Student: A lysine in a loop of the target, a DUF4649 family protein, sits between CDR1 and CDR3 of this nanobody.

The target is: MLNIYYQVAEDAKPMEKEYGSVNEFLQGQYLEVPPLQDHFKVIKATIDGEEVTLKDQTIGGLFNLLNK

The starting nanobody is: AVQLQASGGGFVQPGGSLRLSCAASGFLGSVEMIGWFRQAPGKEREFVSAIYLKFGLEYYADSVKGRFTISRDNSKNTVYLQMNSLRAEDTATYYCAALTTEGNSYTDPGEYAYWGQGTQVTVSS

Computed backbone of the complex, before any changes:
Amino acid sequence: MLNIYYQVAEDAKPMEKEYGSVNEFLQGQYLEVPPLQDHFKVIKATIDGEEVTLKDQTIGGLFNLLNK
Amino acid sequence: AVQLQASGGGFVQPGGSLRLSCAASGFLGSVEMIGWFRQAPGKEREFVSAIYLKFGLEYYADSVKGRFTISRDNSKNTVYLQMNSLRAEDTATYYCAALTTEGNSYTDPGEYAYWGQGTQVTVSS
């Protein structure tokens, strides 16, 4: 269970997206129109409730971290 | 429905402090953020501060950063705005408002679905 808390802009409220798995997130990001744009700021991401440590606090950074 | 009640306004000298309270009641399940806005005569409402309730994330307008602190008391469904180092330009009617799942921008008063009555803050030397 991957949970992503993100903002689409600096003045946007935090949003949440949930995936059943890391692979669902990765597959979605390969689509022509991904559900989440790479530049969206990541406030927090958890895998089964455990917080993921990110250097690059963006969706693109999260994708690069998990796509290994 | 959601009801909001702002209180705690008053008269204060420059450099003084006030604490505003925003009590929320009703069906709060869709409320994601509580925001504070202010309006001086002849001006539009402007964003002051907001709190994202799930994680307690705090947001501030540049003009109040370092002087104002937003906080909450979950046991009372109340959000506070601690205003320190008050200046004459802080004089306004202060409103609290609720941003629900349908709203997007926390800085835009038009995105907030529920509004309290205002409380007057007057900073005068």
């Amino acid at each position: 269970m991957l949970n992503i808390y993100y903002q689409v802009a600096e003045d946007a409220k935090p949003m949440e997206k949930e995936y059943g798995s890391v692979n669902e997130f990765l597959q979605g990001q390969y689509l022509e129109v991904p559900p989440l744009q790479d530049h969206f700021k990541v406030i927090k991401a958890t895998i089964d409730g455990e917080e993921v440590t990110l250097k690059d606090q963006t969706i693109g950074g999260l994708f690069n971290l998990l796509n290994k | 429905a959601v009801q909001l009640q702002a209180s705690g306004g008053g008269f204060v000298q420059p450099g003084g402090s006030l604490r505003l309270s925003c009590a929320a009641s009703g069906f709060l399940g869709s409320v994601e953020m509580i925001g504070w806005f202010r309006q001086a005569p002849g001006k539009e409402r402007e964003f002051v501060s907001a709190i994202y309730l799930k994680f307690g994330l705090e947001y501030y307008a540049d003009s109040v950063k370092g002087r104002f602190t937003i906080s909450r008391d979950n046991s009372k469904n109340t959000v506070y705005l601690q205003m320190n180092s008050l200046r004459a330009e802080d004089t306004a009617t202060y409103y609290c408002a609720a941003l629900t799942t349908e709203g997007n921008s926390y800085t835009d008063p038009g995105e907030y679905a529920y509004w309290g009555q205002g409380t007057q803050v007057t900073v005068s030397s």

What holds that lysine?

Tutor: Target Lys13 meets the binder's Glu32, Met33 and Leu99 side chains and hydrogen-bonds to the CDR3 backbone. Numbering is sequential along each chain, with no antibody scheme. None of these binders has been made or assayed, so structures and outcomes alike are predictions.

Student: In CDR2, Phe55 rests against Tyr5 and Lys44 on the target's strands. What does F55L do?

Tutor: It is predicted to be helpful, and this mutant becomes the current lead. Leu55 keeps only the Tyr5 contact, and binder Lys54 loses its hydrogen bond to Tyr5. These losses don't explain the gain.

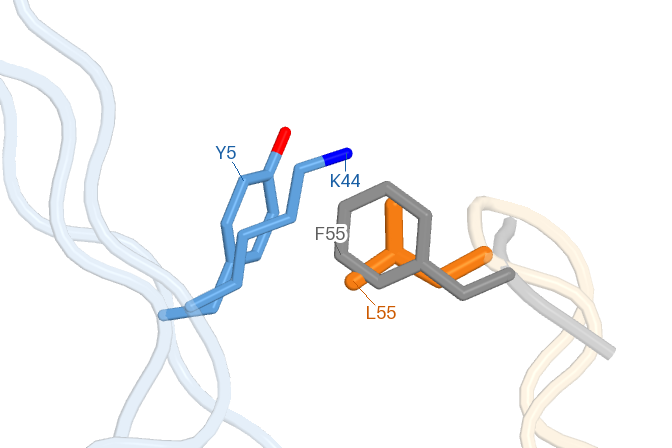
F55L, with the old side chain gray, the new one orange, and target Tyr5 and Lys44 blue. These views use one predicted model apiece and draw its polar contacts as dashes; the text goes by what most predictions agree on, which may be fewer bonds.

Student: Leu99 in CDR3 lies against target Lys13. What about L99N?

Tutor: The modelled interaction gets much weaker. Asn99 hardly reaches Lys13, and binder Met33 loses contact with target Pro14. A short polar amide is probably a poor partner for lysine's hydrocarbon stem.

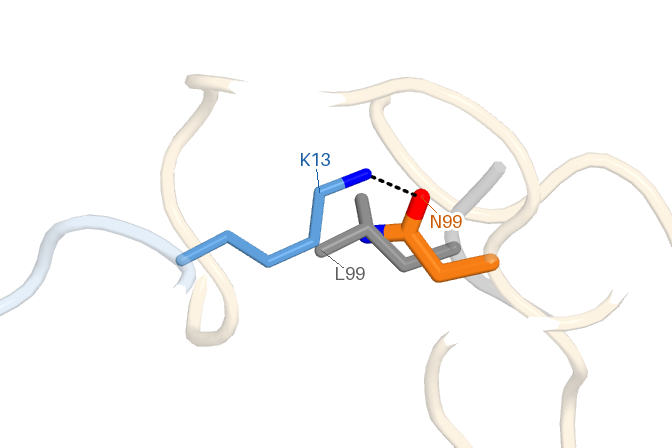
L99N beside target Lys13.

Student: Nearby, Thr101 hydrogen-bonds to that lysine through its backbone. And T101S?

Tutor: It is predicted to be harmless, with no real gain, so threonine stays. Serine makes the same backbone bond, which apparently doesn't need threonine's methyl group.

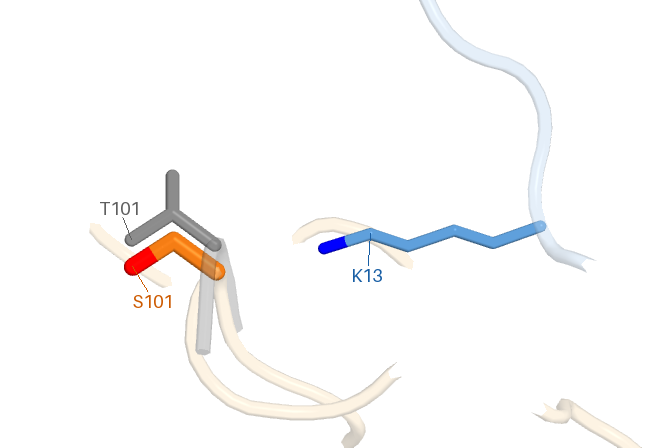
T101S beside target Lys13.

Student: Lys54 in CDR2 touches target Tyr5 and forms a salt bridge with Glu16. Tyr106 in CDR3 covers target Asp11 and Ala12 and bonds to the backbone of Glu10 and Asp11. How does K54E/Y106R fare?

Tutor: The predicted effect is negative. Glu54 hydrogen-bonds to Tyr5 but puts a like charge near Glu16. Arg106 trades packing against Ala12 for a bond to its backbone, and binder Ser105 loses its bond to Asp11. Repulsion may contribute, but either substitution could be responsible.

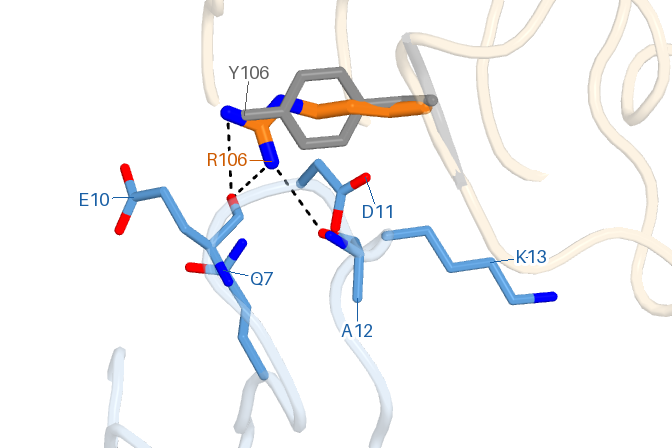
Y106R with target Gln7 and the loop from Glu10 to Lys13.

Student: Binder Thr107, like Tyr106, leans on target Asp11. What happens with Y106R/T107N?

Tutor: This mutant is disfavored by the calculation. Arg106 behaves as before, Ser105 again loses its bond, and Asn107 only grazes Asp11. Suspicion falls on the arginine common to both mutants, though neither isolates it.

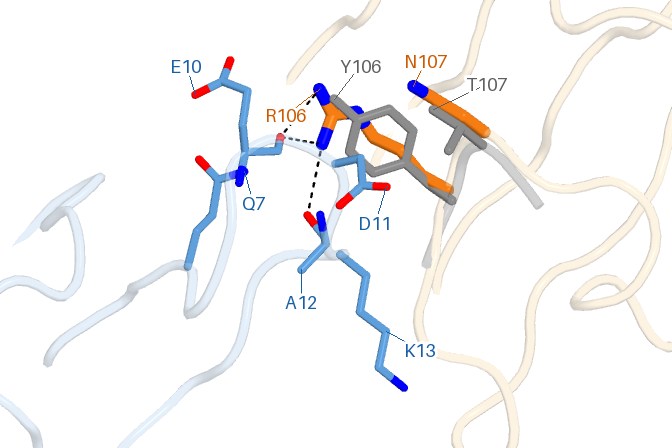
Y106R/T107N with target Gln7 and the loop from Glu10 to Lys13.

Student: Tyr52 in CDR2 sits against Pro14 in the target's loop. What does Y52L give?

Tutor: It is predicted to be harmful. Leu52 still touches Pro14, so the contacts alone don't say why. Flat aromatic rings often stack well on proline, and leucine may not match that fit.

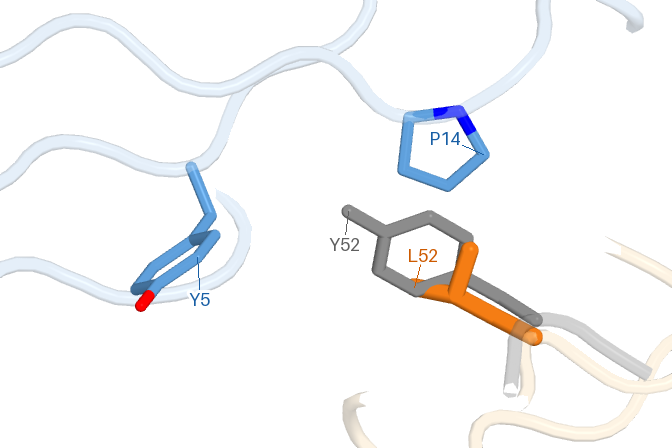
Y52L near target Tyr5 and Pro14.

Student: Leu57 in CDR2 contacts Ile43 on a target strand, while Thr107 meets target Asp11. What about L57V/T107E?

Tutor: The modelled interaction is about the same, and neither substitution is kept. Val57 nearly loses Ile43, and Glu107 lies against the similarly charged Asp11. Binder Tyr59 gains packing and a hydrogen bond with target Gln7, which may compensate.

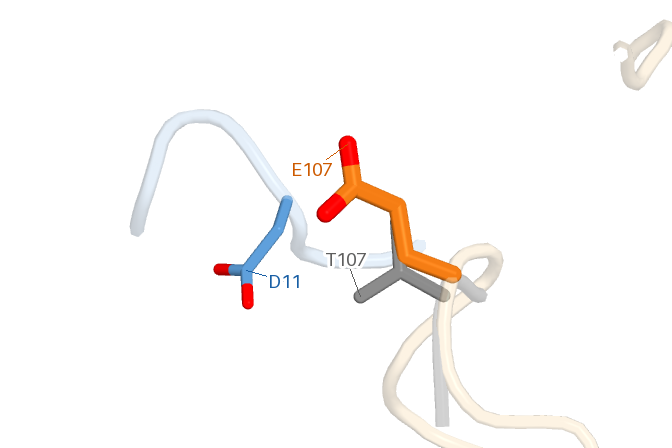
T107E beside target Asp11.

Student: Glu32 in CDR1 forms a salt bridge with target Lys13, and Gly103 in CDR3 bonds to it through the backbone. How does E32D/G103R compare?

Tutor: The modelled interaction gets weaker. Both contacts survive and binder Lys54 regains its bond to target Tyr5, but binder Ser105 loses its bond to target Asp11. The shorter acid may fit less well, or replacing glycine may strain CDR3.

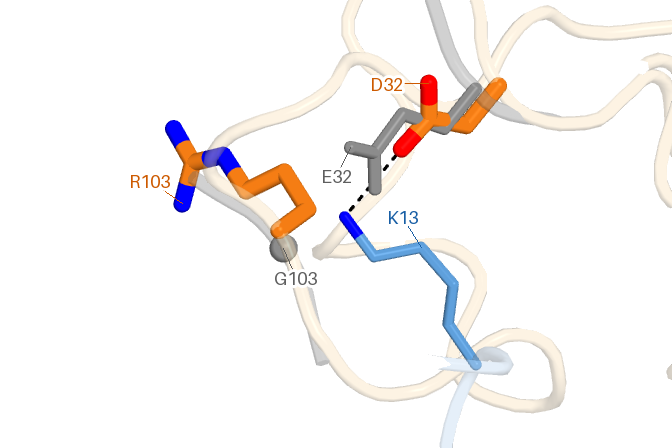
E32D/G103R around target Lys13.

Student: Ser105 bonds to the backbone of target Asp11, and Tyr106 to that of Glu10 and Asp11 while covering Asp11 and Ala12. What comes of S105Y/Y106F?

Tutor: The predicted effect is positive, and both join F55L in the current lead. Tyr105 lies against Asp11 and Ala12, while Phe106 packs along Glu10 through Lys13 and keeps the backbone pairing with Asp11. Binder Tyr59 gains contact with target Gln7, though Met33 leaves target Pro14. Broader packing plausibly outweighs the lost hydrogen bonds, but neither substitution can take the credit alone.

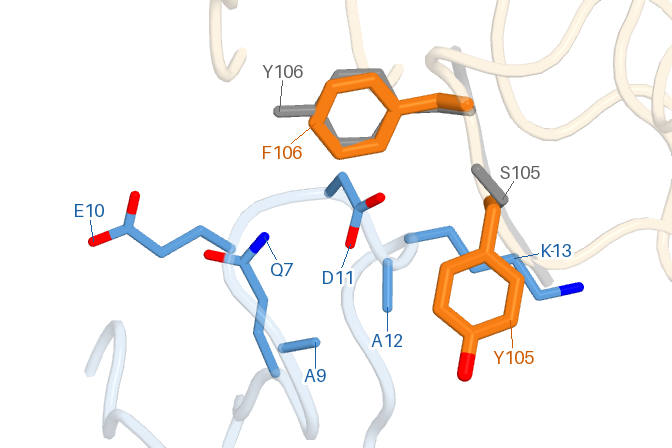
S105Y/Y106F with target Gln7 and the stretch from Ala9 to Lys13.

Student: With Glu32 bridging to Lys13 and Phe106 spread along that target loop, what does E32Q/F106N do?

Tutor: It is strongly disfavored by the calculation. Gln32 offers a hydrogen bond in place of the salt bridge, Asn106 holds only Asp11, and binder Tyr59 leaves target Gln7. Losing the charge, the hydrophobic ring or both could account for it.

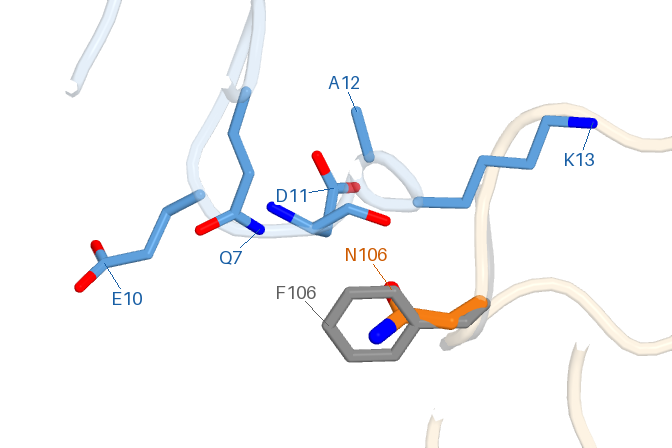
F106N with target Gln7 and the loop from Glu10 to Lys13.

Student: In the current lead, Leu57 touches target Pro14 and Ile43. And L57F?

Tutor: The predicted effect is neutral, so leucine stays. Phe57 also reaches target Tyr5, and binder Met33 and Tyr59 pick up Pro14, while Phe106 loses target Glu10. Extra nonpolar contact here seems to bring no net benefit.

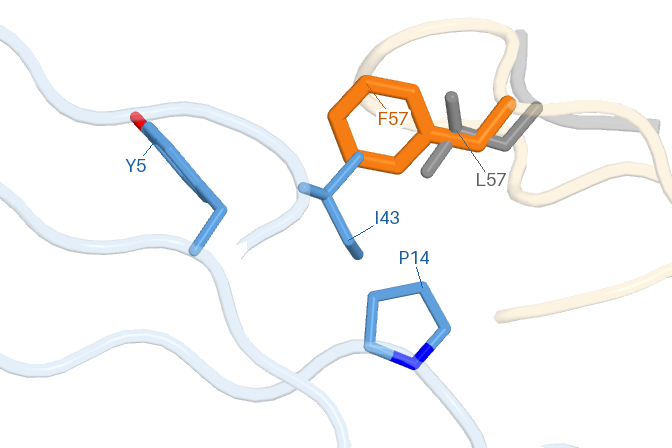
L57F among target Tyr5, Pro14 and Ile43.

Student: Back at binder Leu99, alongside target Lys13, what about L99Y?

Tutor: It is predicted to be very harmful. Tyr99 still contacts Lys13. Phe106 loses target Glu10, but that also happens with L57F, so the contacts leave the drop unexplained. Perhaps the space suits leucine's shape better than a bulky ring.

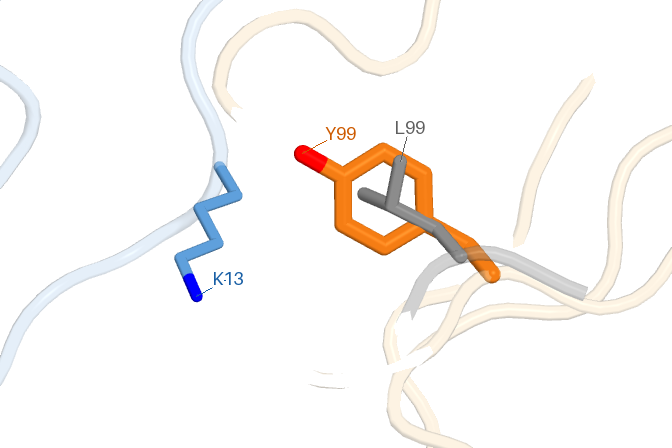
L99Y beside target Lys13.

Student: Y52N/L99V changes the binder's partners for target Pro14 and Lys13 together. How does it fare?

Tutor: The modelled interaction gets far weaker. Asn52 stays against Pro14, but Val99 scarcely meets Lys13. Valine is probably too short, and asparagine lacks a ring to stack. Both ideas fit the earlier single mutants, though their shares are unknown.

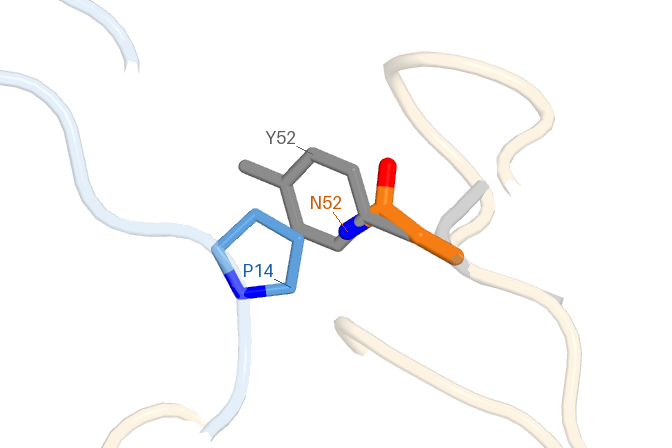
Y52N beside target Pro14.

Student: Gly103 offers target Lys13 a backbone hydrogen bond. What happens with G103W?

Tutor: The predicted effect is strongly negative. Trp103 presses against Lys13 without that bond, and binder Glu32, Met33 and Leu99 all lose their packing on the lysine. Tyr59 gains a bond to target Gln7, but the large indole appears to disrupt the lysine's pocket.

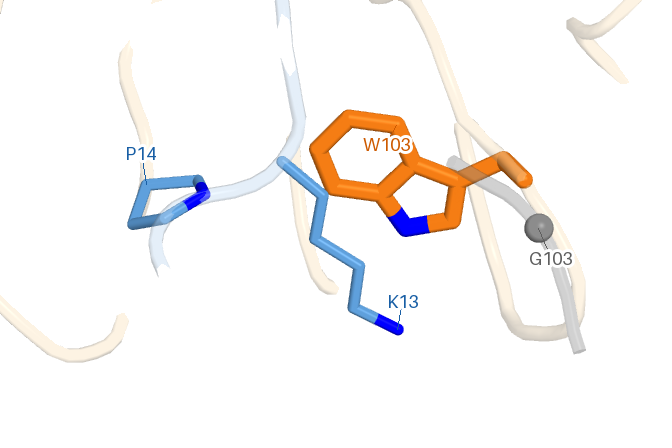
G103W near target Lys13 and Pro14.

Student: Binder Lys54 still pairs with target Glu16. What does K54P do?

Tutor: The calculation disfavors it. Pro54 makes no lasting contact with the target. The lost salt bridge is a likely cause, consistent with the mutant containing K54E, and proline may also constrain CDR2.

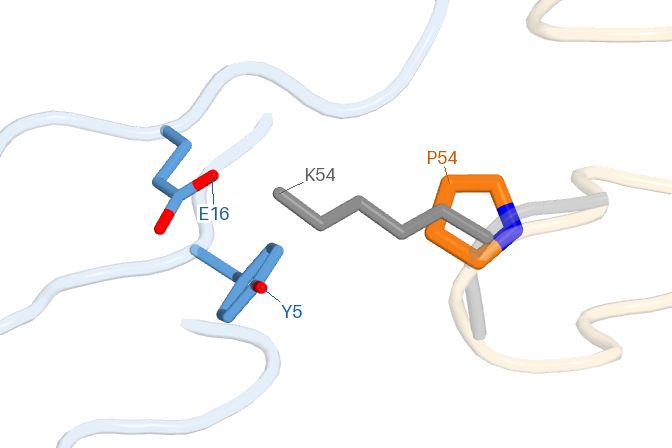
K54P near target Tyr5 and Glu16.

Student: Leu57 remains against target Pro14 and Ile43. How about L57Y?

Tutor: The modelled interaction gets stronger, and L57Y enters the current lead. Tyr57 gives up Pro14, keeps Ile43 and hydrogen-bonds to target Lys41. Binder Leu55 now reaches target Ile43 and Lys44, and Met33 regains Pro14. Since phenylalanine brings no gain, the hydroxyl probably makes the difference.

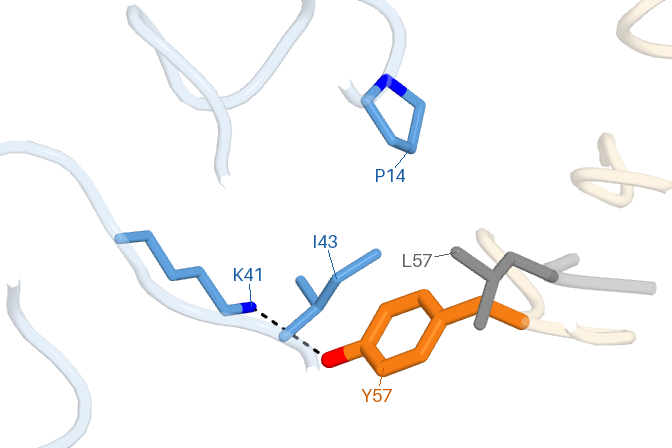
L57Y among target Pro14, Lys41 and Ile43.

Student: Phe106 now covers target Glu10, Asp11 and Ala12, pairing backbones with Asp11. What about F106L?

Tutor: It is predicted to be harmless but no better, so phenylalanine stays. Leu106 retains only the packing and backbone bond with Asp11, while binder Tyr59 gains target Pro14. A smaller hydrophobic side chain apparently suffices.

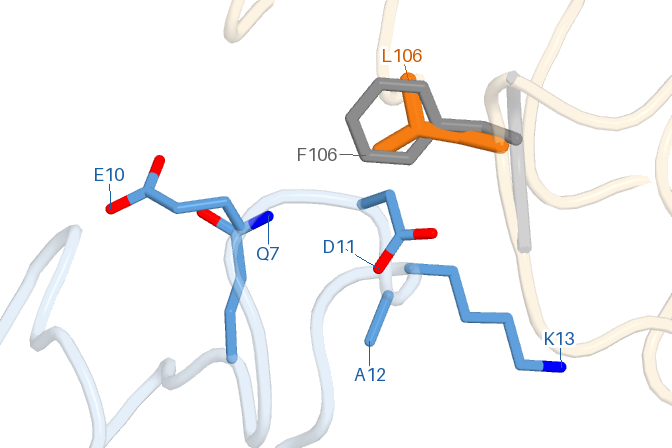
F106L with target Gln7 and the loop from Glu10 to Lys13.

Student: Which mutant ranks highest overall?

Tutor: F55L/L57Y/S105Y/Y106F, which is predicted to be far better than the start and has a confidently modelled interface.

Its sequence is: AVQLQASGGGFVQPGGSLRLSCAASGFLGSVEMIGWFRQAPGKEREFVSAIYLKLGYEYYADSVKGRFTISRDNSKNTVYLQMNSLRAEDTATYYCAALTTEGNYFTDPGEYAYWGQGTQVTVSS

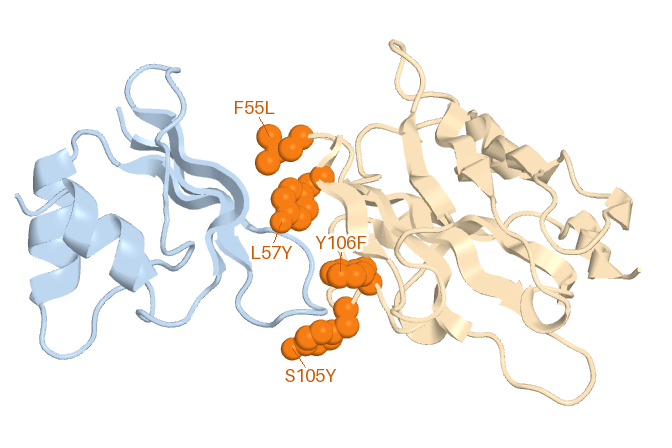
The final complex, with the target pale blue, the binder pale orange, and side chains that differ from the start as orange spheres.

Student: So what does this target want from a binder?

Tutor: The predictions favor a snug pocket for target Lys13: an acid like Glu32 for its charge, Leu99 and Met33 along its stem, and CDR3 backbone bonds, with Gly103 leaving room. Along the same target loop, they favor aromatic Tyr52 on Pro14, and Tyr105 together with phenylalanine or leucine at 106 over Asp11. On the target's strands, they favor binder Lys54 opposite Glu16, leucine over phenylalanine at 55 beside Tyr5, and Tyr57 resting on Ile43 while bonding to Lys41.

They weigh most heavily against replacing Leu99, whether with a polar amide or a large ring, and against tryptophan at 103. They also disfavor removing the ring at 52 or the positive charge at 54. Arginine or asparagine at 106 and changes to Glu32 look risky too, although that evidence comes only from paired substitutions.